Engineer: How can a nanobody grip a patch of greasy helical side chains bordered by polar and charged groups? That is the problem posed by this carrier domain-containing protein from Oscillospiraceae.

The target: MIFKINYEKVIINTLKEIASDKNINKDTIILKDIYIDSMGWLQFLIKLEKKLKCTFEPDFLAKGKYETVEDLINGIKNYVNSK

The starting nanobody: QVQLVESGGGSVQAGGSLRLSCAASGRTISNYLMAWFRQAPGKERENVAVISEKGGSTYYAESVKGRFTISRDNAKNTVYLQMNSLKPEDTAVYYCAAFRFPYGLGRGLGVDSYWGQGTQVTVSS

Computed backbone of the complex, before any changes:
Amino acid sequence: MIFKINYEKVIINTLKEIASDKNINKDTIILKDIYIDSMGWLQFLIKLEKKLKCTFEPDFLAKGKYETVEDLINGIKNYVNSK
Amino acid sequence: QVQLVESGGGSVQAGGSLRLSCAASGRTISNYLMAWFRQAPGKERENVAVISEKGGSTYYAESVKGRFTISRDNAKNTVYLQMNSLKPEDTAVYYCAAFRFPYGLGRGLGVDSYWGQGTQVTVSS
Repeated sequence: MIFKINYEKVIINTLKEIASDKNINKDTIILKDIYIDSMGWLQFLIKLEKKLKCTFEPDFLAKGKYETVEDLINGIKNYVNSK
Repeated sequence: QVQLVESGGGSVQAGGSLRLSCAASGRTISNYLMAWFRQAPGKERENVAVISEKGGSTYYAESVKGRFTISRDNAKNTVYLQMNSLKPEDTAVYYCAAFRFPYGLGRGLGVDSYWGQGTQVTVSS
């Protein structure tokens, strides 16, 4: 049996943990509907590094433009798969 | 452009103390979330401590809570890590990092981040 990472589930669950918001889904608009401060966004990256066993380069998120959670999921998935 | 230079590393016996400094240049760090990370040989890099832009909020890894204190002096453009009650397992290269997460409609989630070269901390028993 081959196991694949469910990026949508991992990323959404991590966002829910950081934001304490169970209503987050892939259509959620990040800067409008999610209230995470800078500390929270750093903790999001740190948690993702552990869950995905990947080190994010310093400019990873700076190069992307992510409006929805789905945009963020795709950006992270593309980044991890390019490694 | 922000350049970060760590200093204050060295060798110390277990139970001792060291104070790391991270001097920033190029831009003021007052709008940057500042953090210390460490990496021991053969291990993944881990976050040690984080301090908010204004200094009002801090975070510590469980392994260092109560022993390490992060602080910042925005007037000197410098961040510190006071390390007390040091243990051999604290041996690592320590890195200073700066993160800026944009706020505002239409900018999306981007991060502006910078990392120092690291300073070695060695704790012997």

Analyst: It has to cover the nonpolar surface without stranding polar groups. All structures and binding effects here are predictions from modeling, not measurements. Numbering runs sequentially along each chain, with no antibody scheme. Initially, the binder's three CDR loops and part of its framework meet the target helix running from Ser38 to Ile46, while CDR3 also reaches the target's Pro58, Leu61 and Tyr66.

Engineer: What does Leu33→Gln/Phe99→Ile do to the binder?

Analyst: It ranks far worse than the start. In the incumbent, CDR1's Leu33 rests on the target's Ser38, Met39 and Leu42, and CDR3's Phe99 also covers Leu42. The variant has no reliable pose. Adding polarity and removing a ring may both weaken that nonpolar cover.

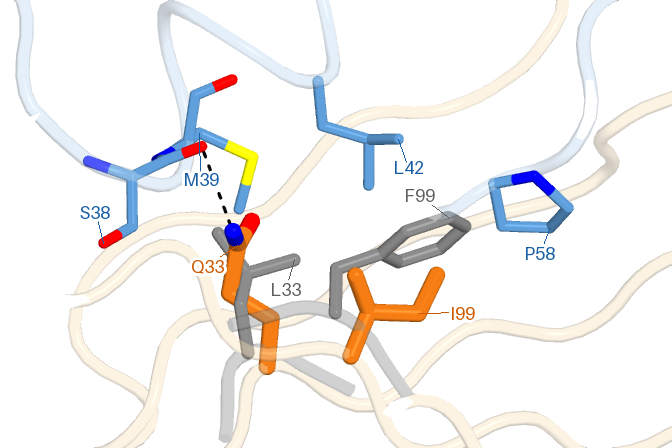
Leu33→Gln/Phe99→Ile near the target's Ser38, Met39 and Leu42, with old side chains gray, new ones orange and target residues blue. In every panel, a dashed line is a polar contact in that particular model; the description keeps to bonds found in a majority of the models.

Engineer: And Glu53→Asp/Phe101→Tyr?

Analyst: That is predicted to impair binding. Glu53 in CDR2 hydrogen-bonds to the target's Ser38, while Phe101 in CDR3 lies against Ser38, Trp41, Leu42 and Leu45. Aspartate may fall short of the serine, but the new placement is too uncertain to tell.

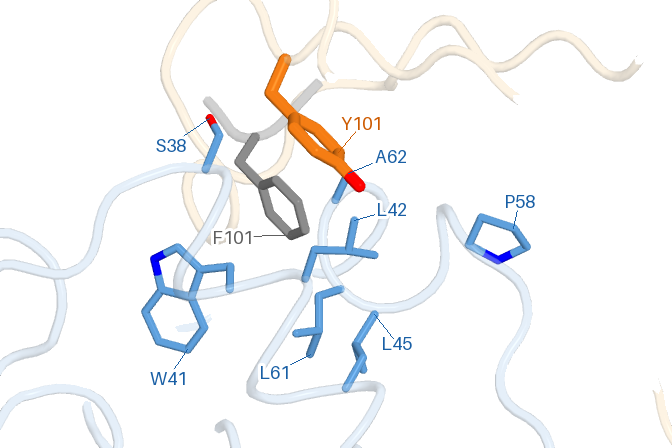
Phe101→Tyr beside the target's Ser38, Trp41, Leu42 and Leu45.

Engineer: How about Tyr59→Trp/Gly110→Ser?

Analyst: It scores level with the incumbent, which stays. In CDR2, Trp59 keeps tyrosine's packing on the target's Gln43, adds a hydrogen bond to it and reaches Ile46. Ser110 in CDR3, like the glycine, only grazes the target. The binder's Leu33 loses touch with Leu42, perhaps offsetting the additions.

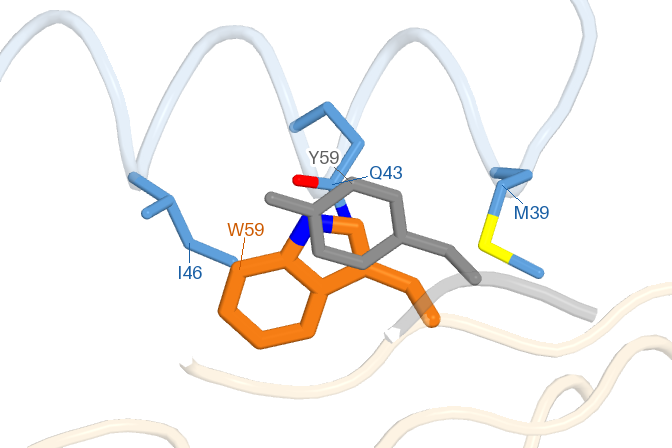
Tyr59→Trp with the target's Met39, Gln43 and Ile46.

Engineer: Where does Glu53→Tyr/Leu109→Phe land?

Analyst: Below the incumbent. CDR3's Leu109 nestles among the target's Trp41, Leu61 and Leu72, its backbone hydrogen-bonded to that of Tyr66. The variant cannot be placed with confidence, so the cause could be that ring, the missing glutamate or both.

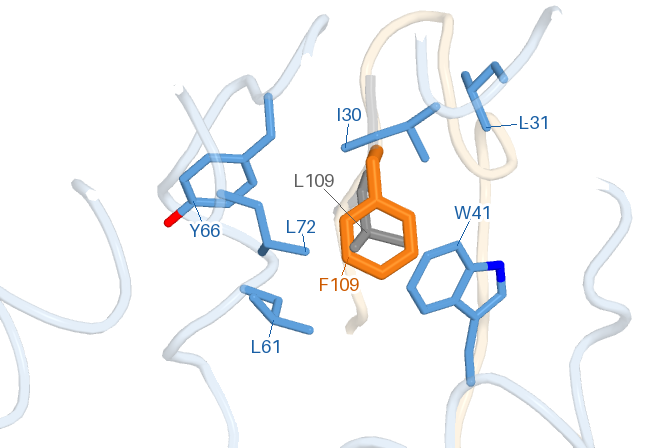
Leu109→Phe, overlaid on the earlier pose, among the target's Trp41, Leu61, Tyr66 and Leu72.

Engineer: What of Glu53→Asp/Phe99→Trp?

Analyst: A predicted loss, again without a dependable pose. The shorter acid may miss the target's Ser38, and tryptophan may be too bulky where Phe99 meets Leu42. Neither change is tested alone.

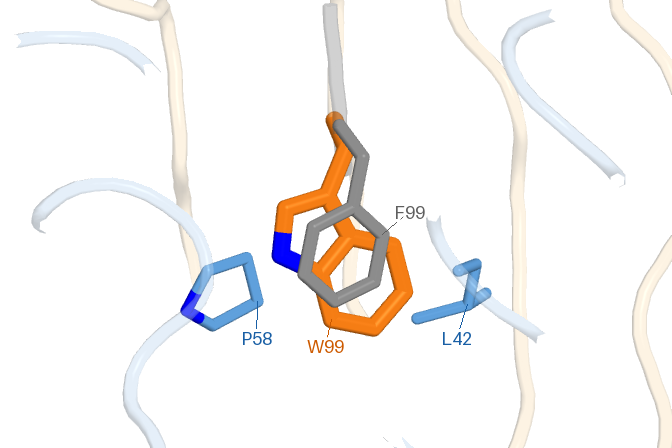
Phe99→Trp near the target's Leu42 and Pro58.

Engineer: Suppose CDR3 takes Phe101→Val/Gly104→Tyr.

Analyst: The rank is essentially unchanged, so neither is kept. Val101 retains the target's Ser38 and Trp41 but gives up Leu42 and Leu45, and the binder's Val111 picks up Leu45. Position 104 has no lasting contact either way. The ring at 101 appears dispensable.

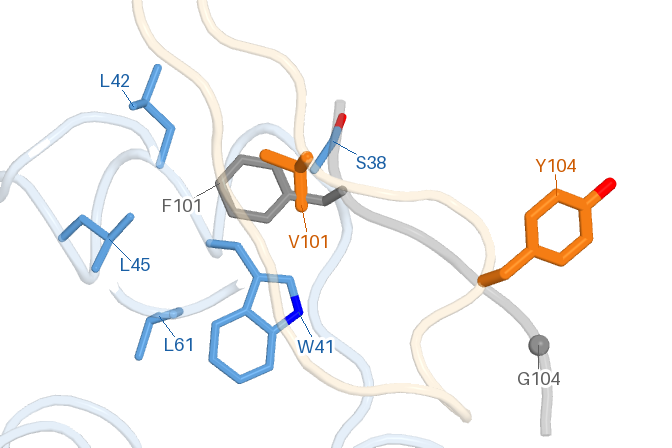
Phe101→Val/Gly104→Tyr with the target's Ser38, Trp41, Leu42 and Leu45.

Engineer: And Leu33→Phe/Phe101→His?

Analyst: Inferior by the score, and its pose is unresolved. Both original residues touch the target's Ser38 and Leu42. Since position 101 tolerates valine, I suspect a poor fit for the ring at 33, though histidine could also be responsible.

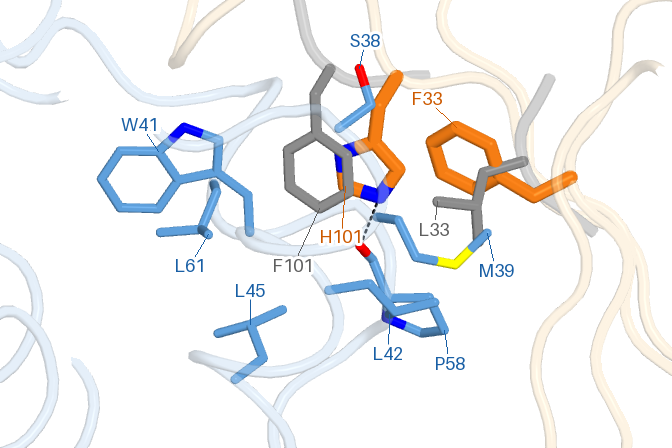
Leu33→Phe/Phe101→His near the target's Ser38, Met39, Trp41 and Leu42.

Engineer: How does Tyr59→Lys/Val111→Leu fare?

Analyst: It ranks better and becomes the incumbent. Lys59 lies against the target's Gln43 as tyrosine does, plausibly using its hydrocarbon stem. In CDR3, Leu111 trades valine's packing on Leu61 for glancing contact with Leu45 and Pro58. These contacts do not explain the gain.

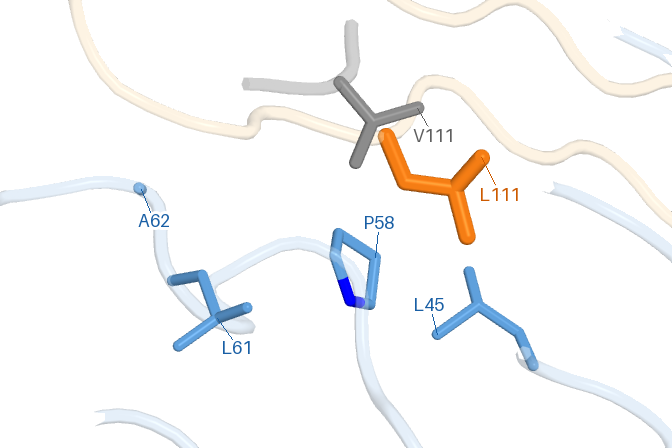
Val111→Leu among the target's Leu45, Pro58, Leu61 and Ala62.

Engineer: What about Arg107→Tyr/Leu109→Trp, both in CDR3?

Analyst: A tie, so the incumbent stands. Leu109 now packs against the target's Leu61 and shares a backbone hydrogen bond with it. Trp109 moves that bond to Tyr66 and spreads across Ile30, Trp41, Leu61, Tyr66 and Leu72. Position 107 stays peripheral. The hollow evidently admits a large ring, with no net benefit in this pair.

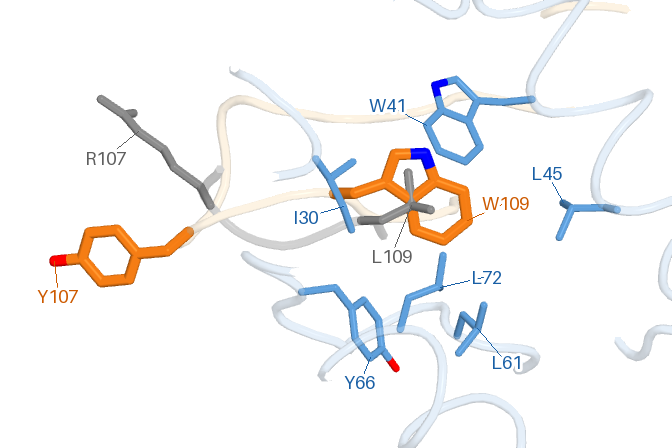
Arg107→Tyr/Leu109→Trp, with the old binder overlaid on the new pose, near the target's Ile30, Trp41, Leu61 and Tyr66.

Engineer: Take Glu53→Leu/Gly110→Pro.

Analyst: That scores below the incumbent. Leucine cannot hydrogen-bond through its side chain and merely brushes the target's Ser38. Pro110 skims Ala62 instead of Leu61, and the binder's Phe101 loses Leu45. The missing bond or a stiffer loop could account for it.

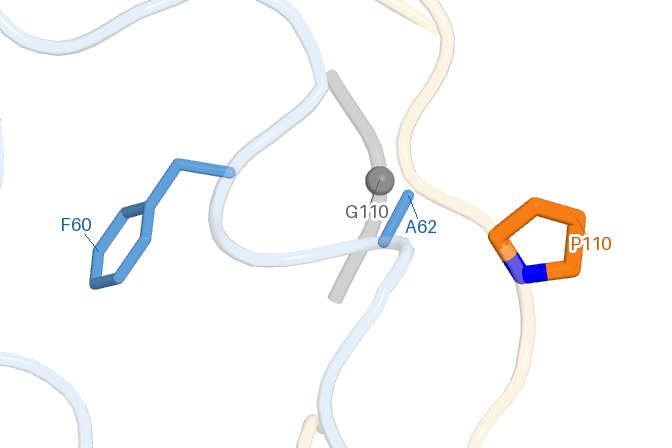
Gly110→Pro beside the target's Phe60 and Ala62.

Engineer: And Phe99→Met/Gly110→Tyr?

Analyst: It ranks worse. Met99 still covers the target's Leu42, while Tyr110 only skirts Leu61, Ala62 and Gly64. In the framework, Trp115 gains contact with the target's Pro58 and Phe37 loses Ile46. The added bulk seems to buy little, though the cause is unclear.

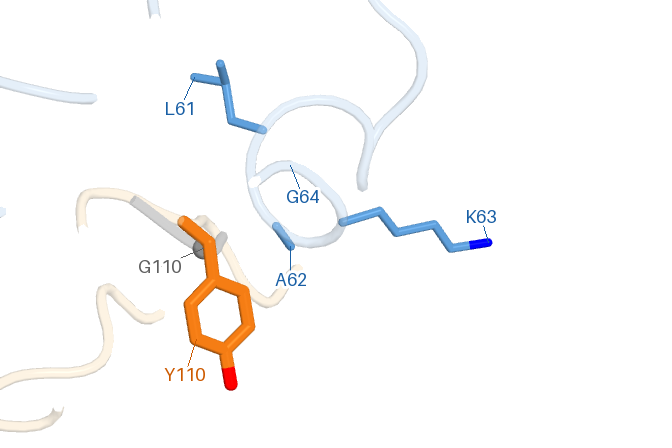
Gly110→Tyr, with the old binder overlaid on the new pose, by the target's Leu61, Ala62 and Gly64.

Engineer: What happens with Ser57→Trp/Leu111→Phe?

Analyst: A large predicted loss. CDR2's Ser57 sits at the fringe of the target's Met39, and Leu111 lightly meets Leu45 and Pro58. Light contact need not mean spare room, so the rings may crowd the interface, but no trustworthy pose confirms this.

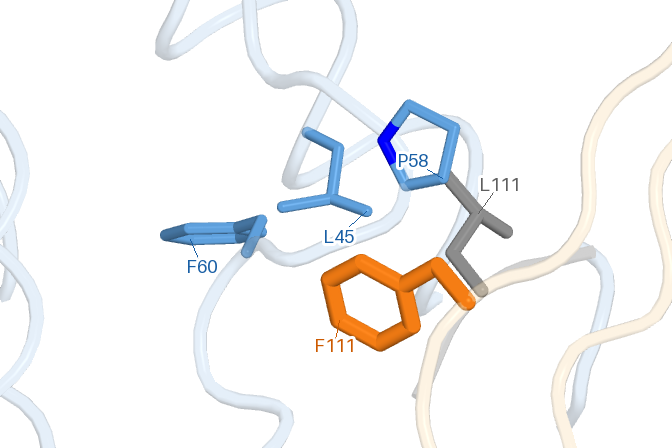
Leu111→Phe, overlaid on the earlier pose, near the target's Leu45, Pro58 and Phe60.

Engineer: How does Glu53→Ser/Arg107→Leu compare?

Analyst: It is inferior by the score. Ser53 loses the hydrogen bond to the target's Ser38 and finds no stable partner. Position 107 swaps a faint touch on Gly64 for one on Leu31. Every design replacing Glu53 falls back, which suggests its reach and polarity matter, although another change always accompanies it.

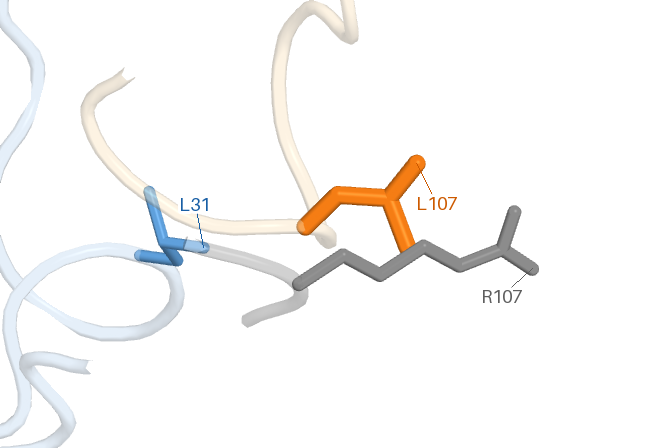
Arg107→Leu, with the old binder overlaid on the new pose, near the target's Leu31.

Engineer: And Ser52→Lys/Gly108→Lys?

Analyst: No appreciable difference, and neither carries forward. Lys52 in CDR2 turns a slight touch on the target's Met39 into packing and forms a salt bridge with Asp37. Lys108 in CDR3 lies along Lys65, Tyr66 and Glu67, but glycine's backbone bond to Gly64 is gone. The binder's Leu111 and Trp115 also gain Leu61 and Pro58, respectively. The lost bond and the cost of desolvating charges may cancel these additions.

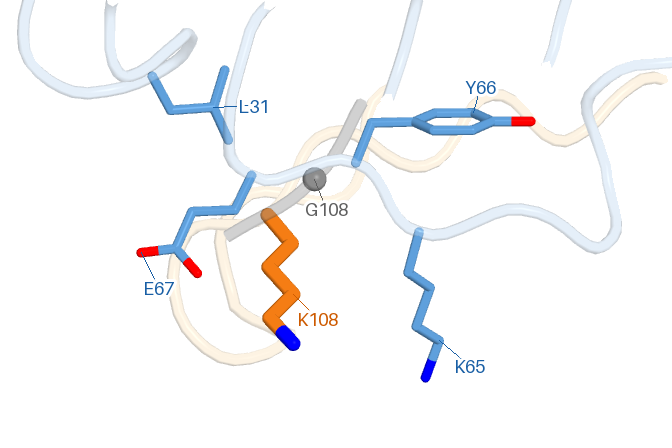
Gly108→Lys, with the old binder overlaid on the new pose, beside the target's Lys65, Tyr66 and Glu67.

Engineer: What does Phe101→Arg/Tyr103→Phe give?

Analyst: It ranks far better and takes over as incumbent. Arg101 keeps the target's Trp41 while leaving Leu42 and Leu45; arginine can lie favorably against an aromatic ring. Neither residue at 103 in CDR3 holds a steady contact. The pose shifts: the binder's Glu44 hydrogen-bonds to Thr55, Pro102 meets Ala62 and Leu109 reaches Ile30, while Phe37 leaves Ile46. The gain may come from this reseating, and neither change can claim it alone.

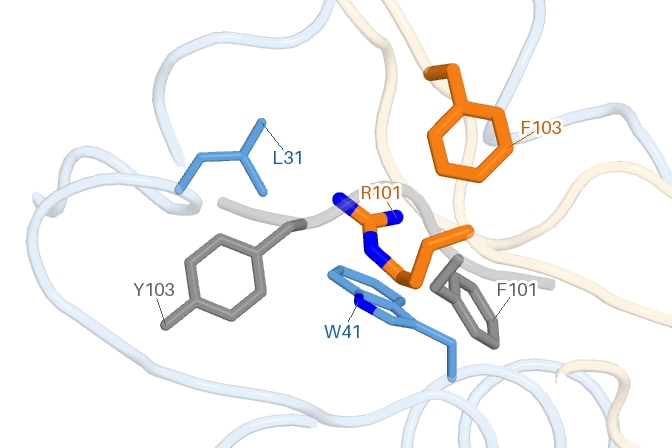
Phe101→Arg/Tyr103→Phe, with the old binder overlaid on the new pose, near the target's Leu31 and Trp41.

Engineer: And Gly106→Ser/Asp112→Arg, in the same loop?

Analyst: It is predicted to improve binding, and both are kept. Asp112 sits close to the target's Asp59, like charge against like. Arg112 removes that pairing and rests on Ala62. Position 106 stays clear of the target, and the binder's Leu109 loses its backbone bond to Leu61. Relief of repulsion is the likeliest explanation, though it is not isolated.

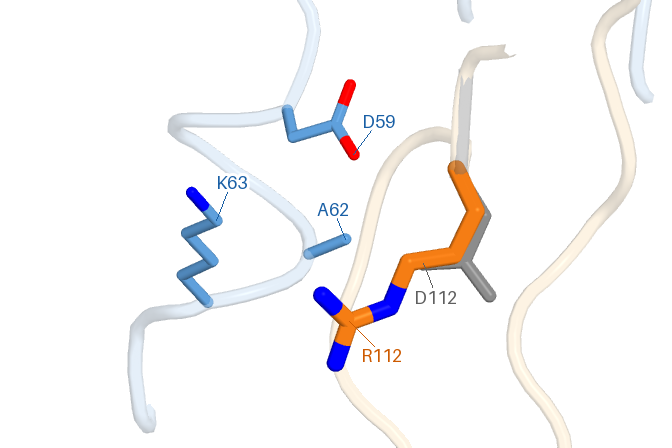
Asp112→Arg with the target's Asp59, Ala62 and Lys63.

Engineer: Which design is best overall?

Analyst: That one, carrying Tyr59→Lys/Phe101→Arg/Tyr103→Phe/Gly106→Ser/Val111→Leu/Asp112→Arg. It ranks far better than the start, and its modeled interface is confident.

Its sequence: QVQLVESGGGSVQAGGSLRLSCAASGRTISNYLMAWFRQAPGKERENVAVISEKGGSTKYAESVKGRFTISRDNAKNTVYLQMNSLKPEDTAVYYCAAFRRPFGLSRGLGLRSYWGQGTQVTVSS

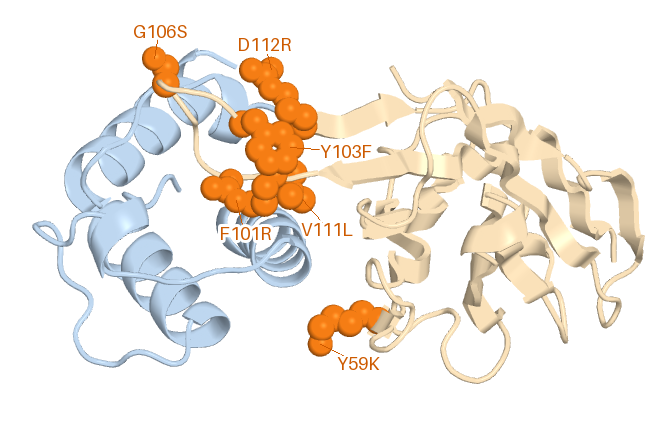
The whole final complex, with the target pale blue, the binder pale orange and side chains that differ from the start as orange spheres.

Engineer: So what does this target want from a binder?

Analyst: The predictions favor nonpolar cover for the target's Met39 and Leu42, supplied by the binder's Leu33 and Val50, with Phe99 also on Leu42. Leu111 ends up against the target's Ser38, Trp41 and Leu42, and Leu109 fills the hollow lined by Ile30, Leu31, Trp41, Tyr66 and Leu72, its backbone bonded to Ala62.

Around that core, they favor long polar side chains: the binder's Glu53 bonding to Ser38, Lys59 along Met39 and Gln43, Arg101 on Trp41 and Arg112 on Ala62. The binder's Ser113 hydrogen-bonds to Asp59, while framework Asn47 and Trp115 cover Ile46 and Pro58.

They argue against an acid near the target's Asp59, replacing the binder's Glu53, Leu33 or Phe99, and rings at 57, 110 or 111, though all of this rests on paired changes. Extra contacts alone do not reliably raise predicted binding.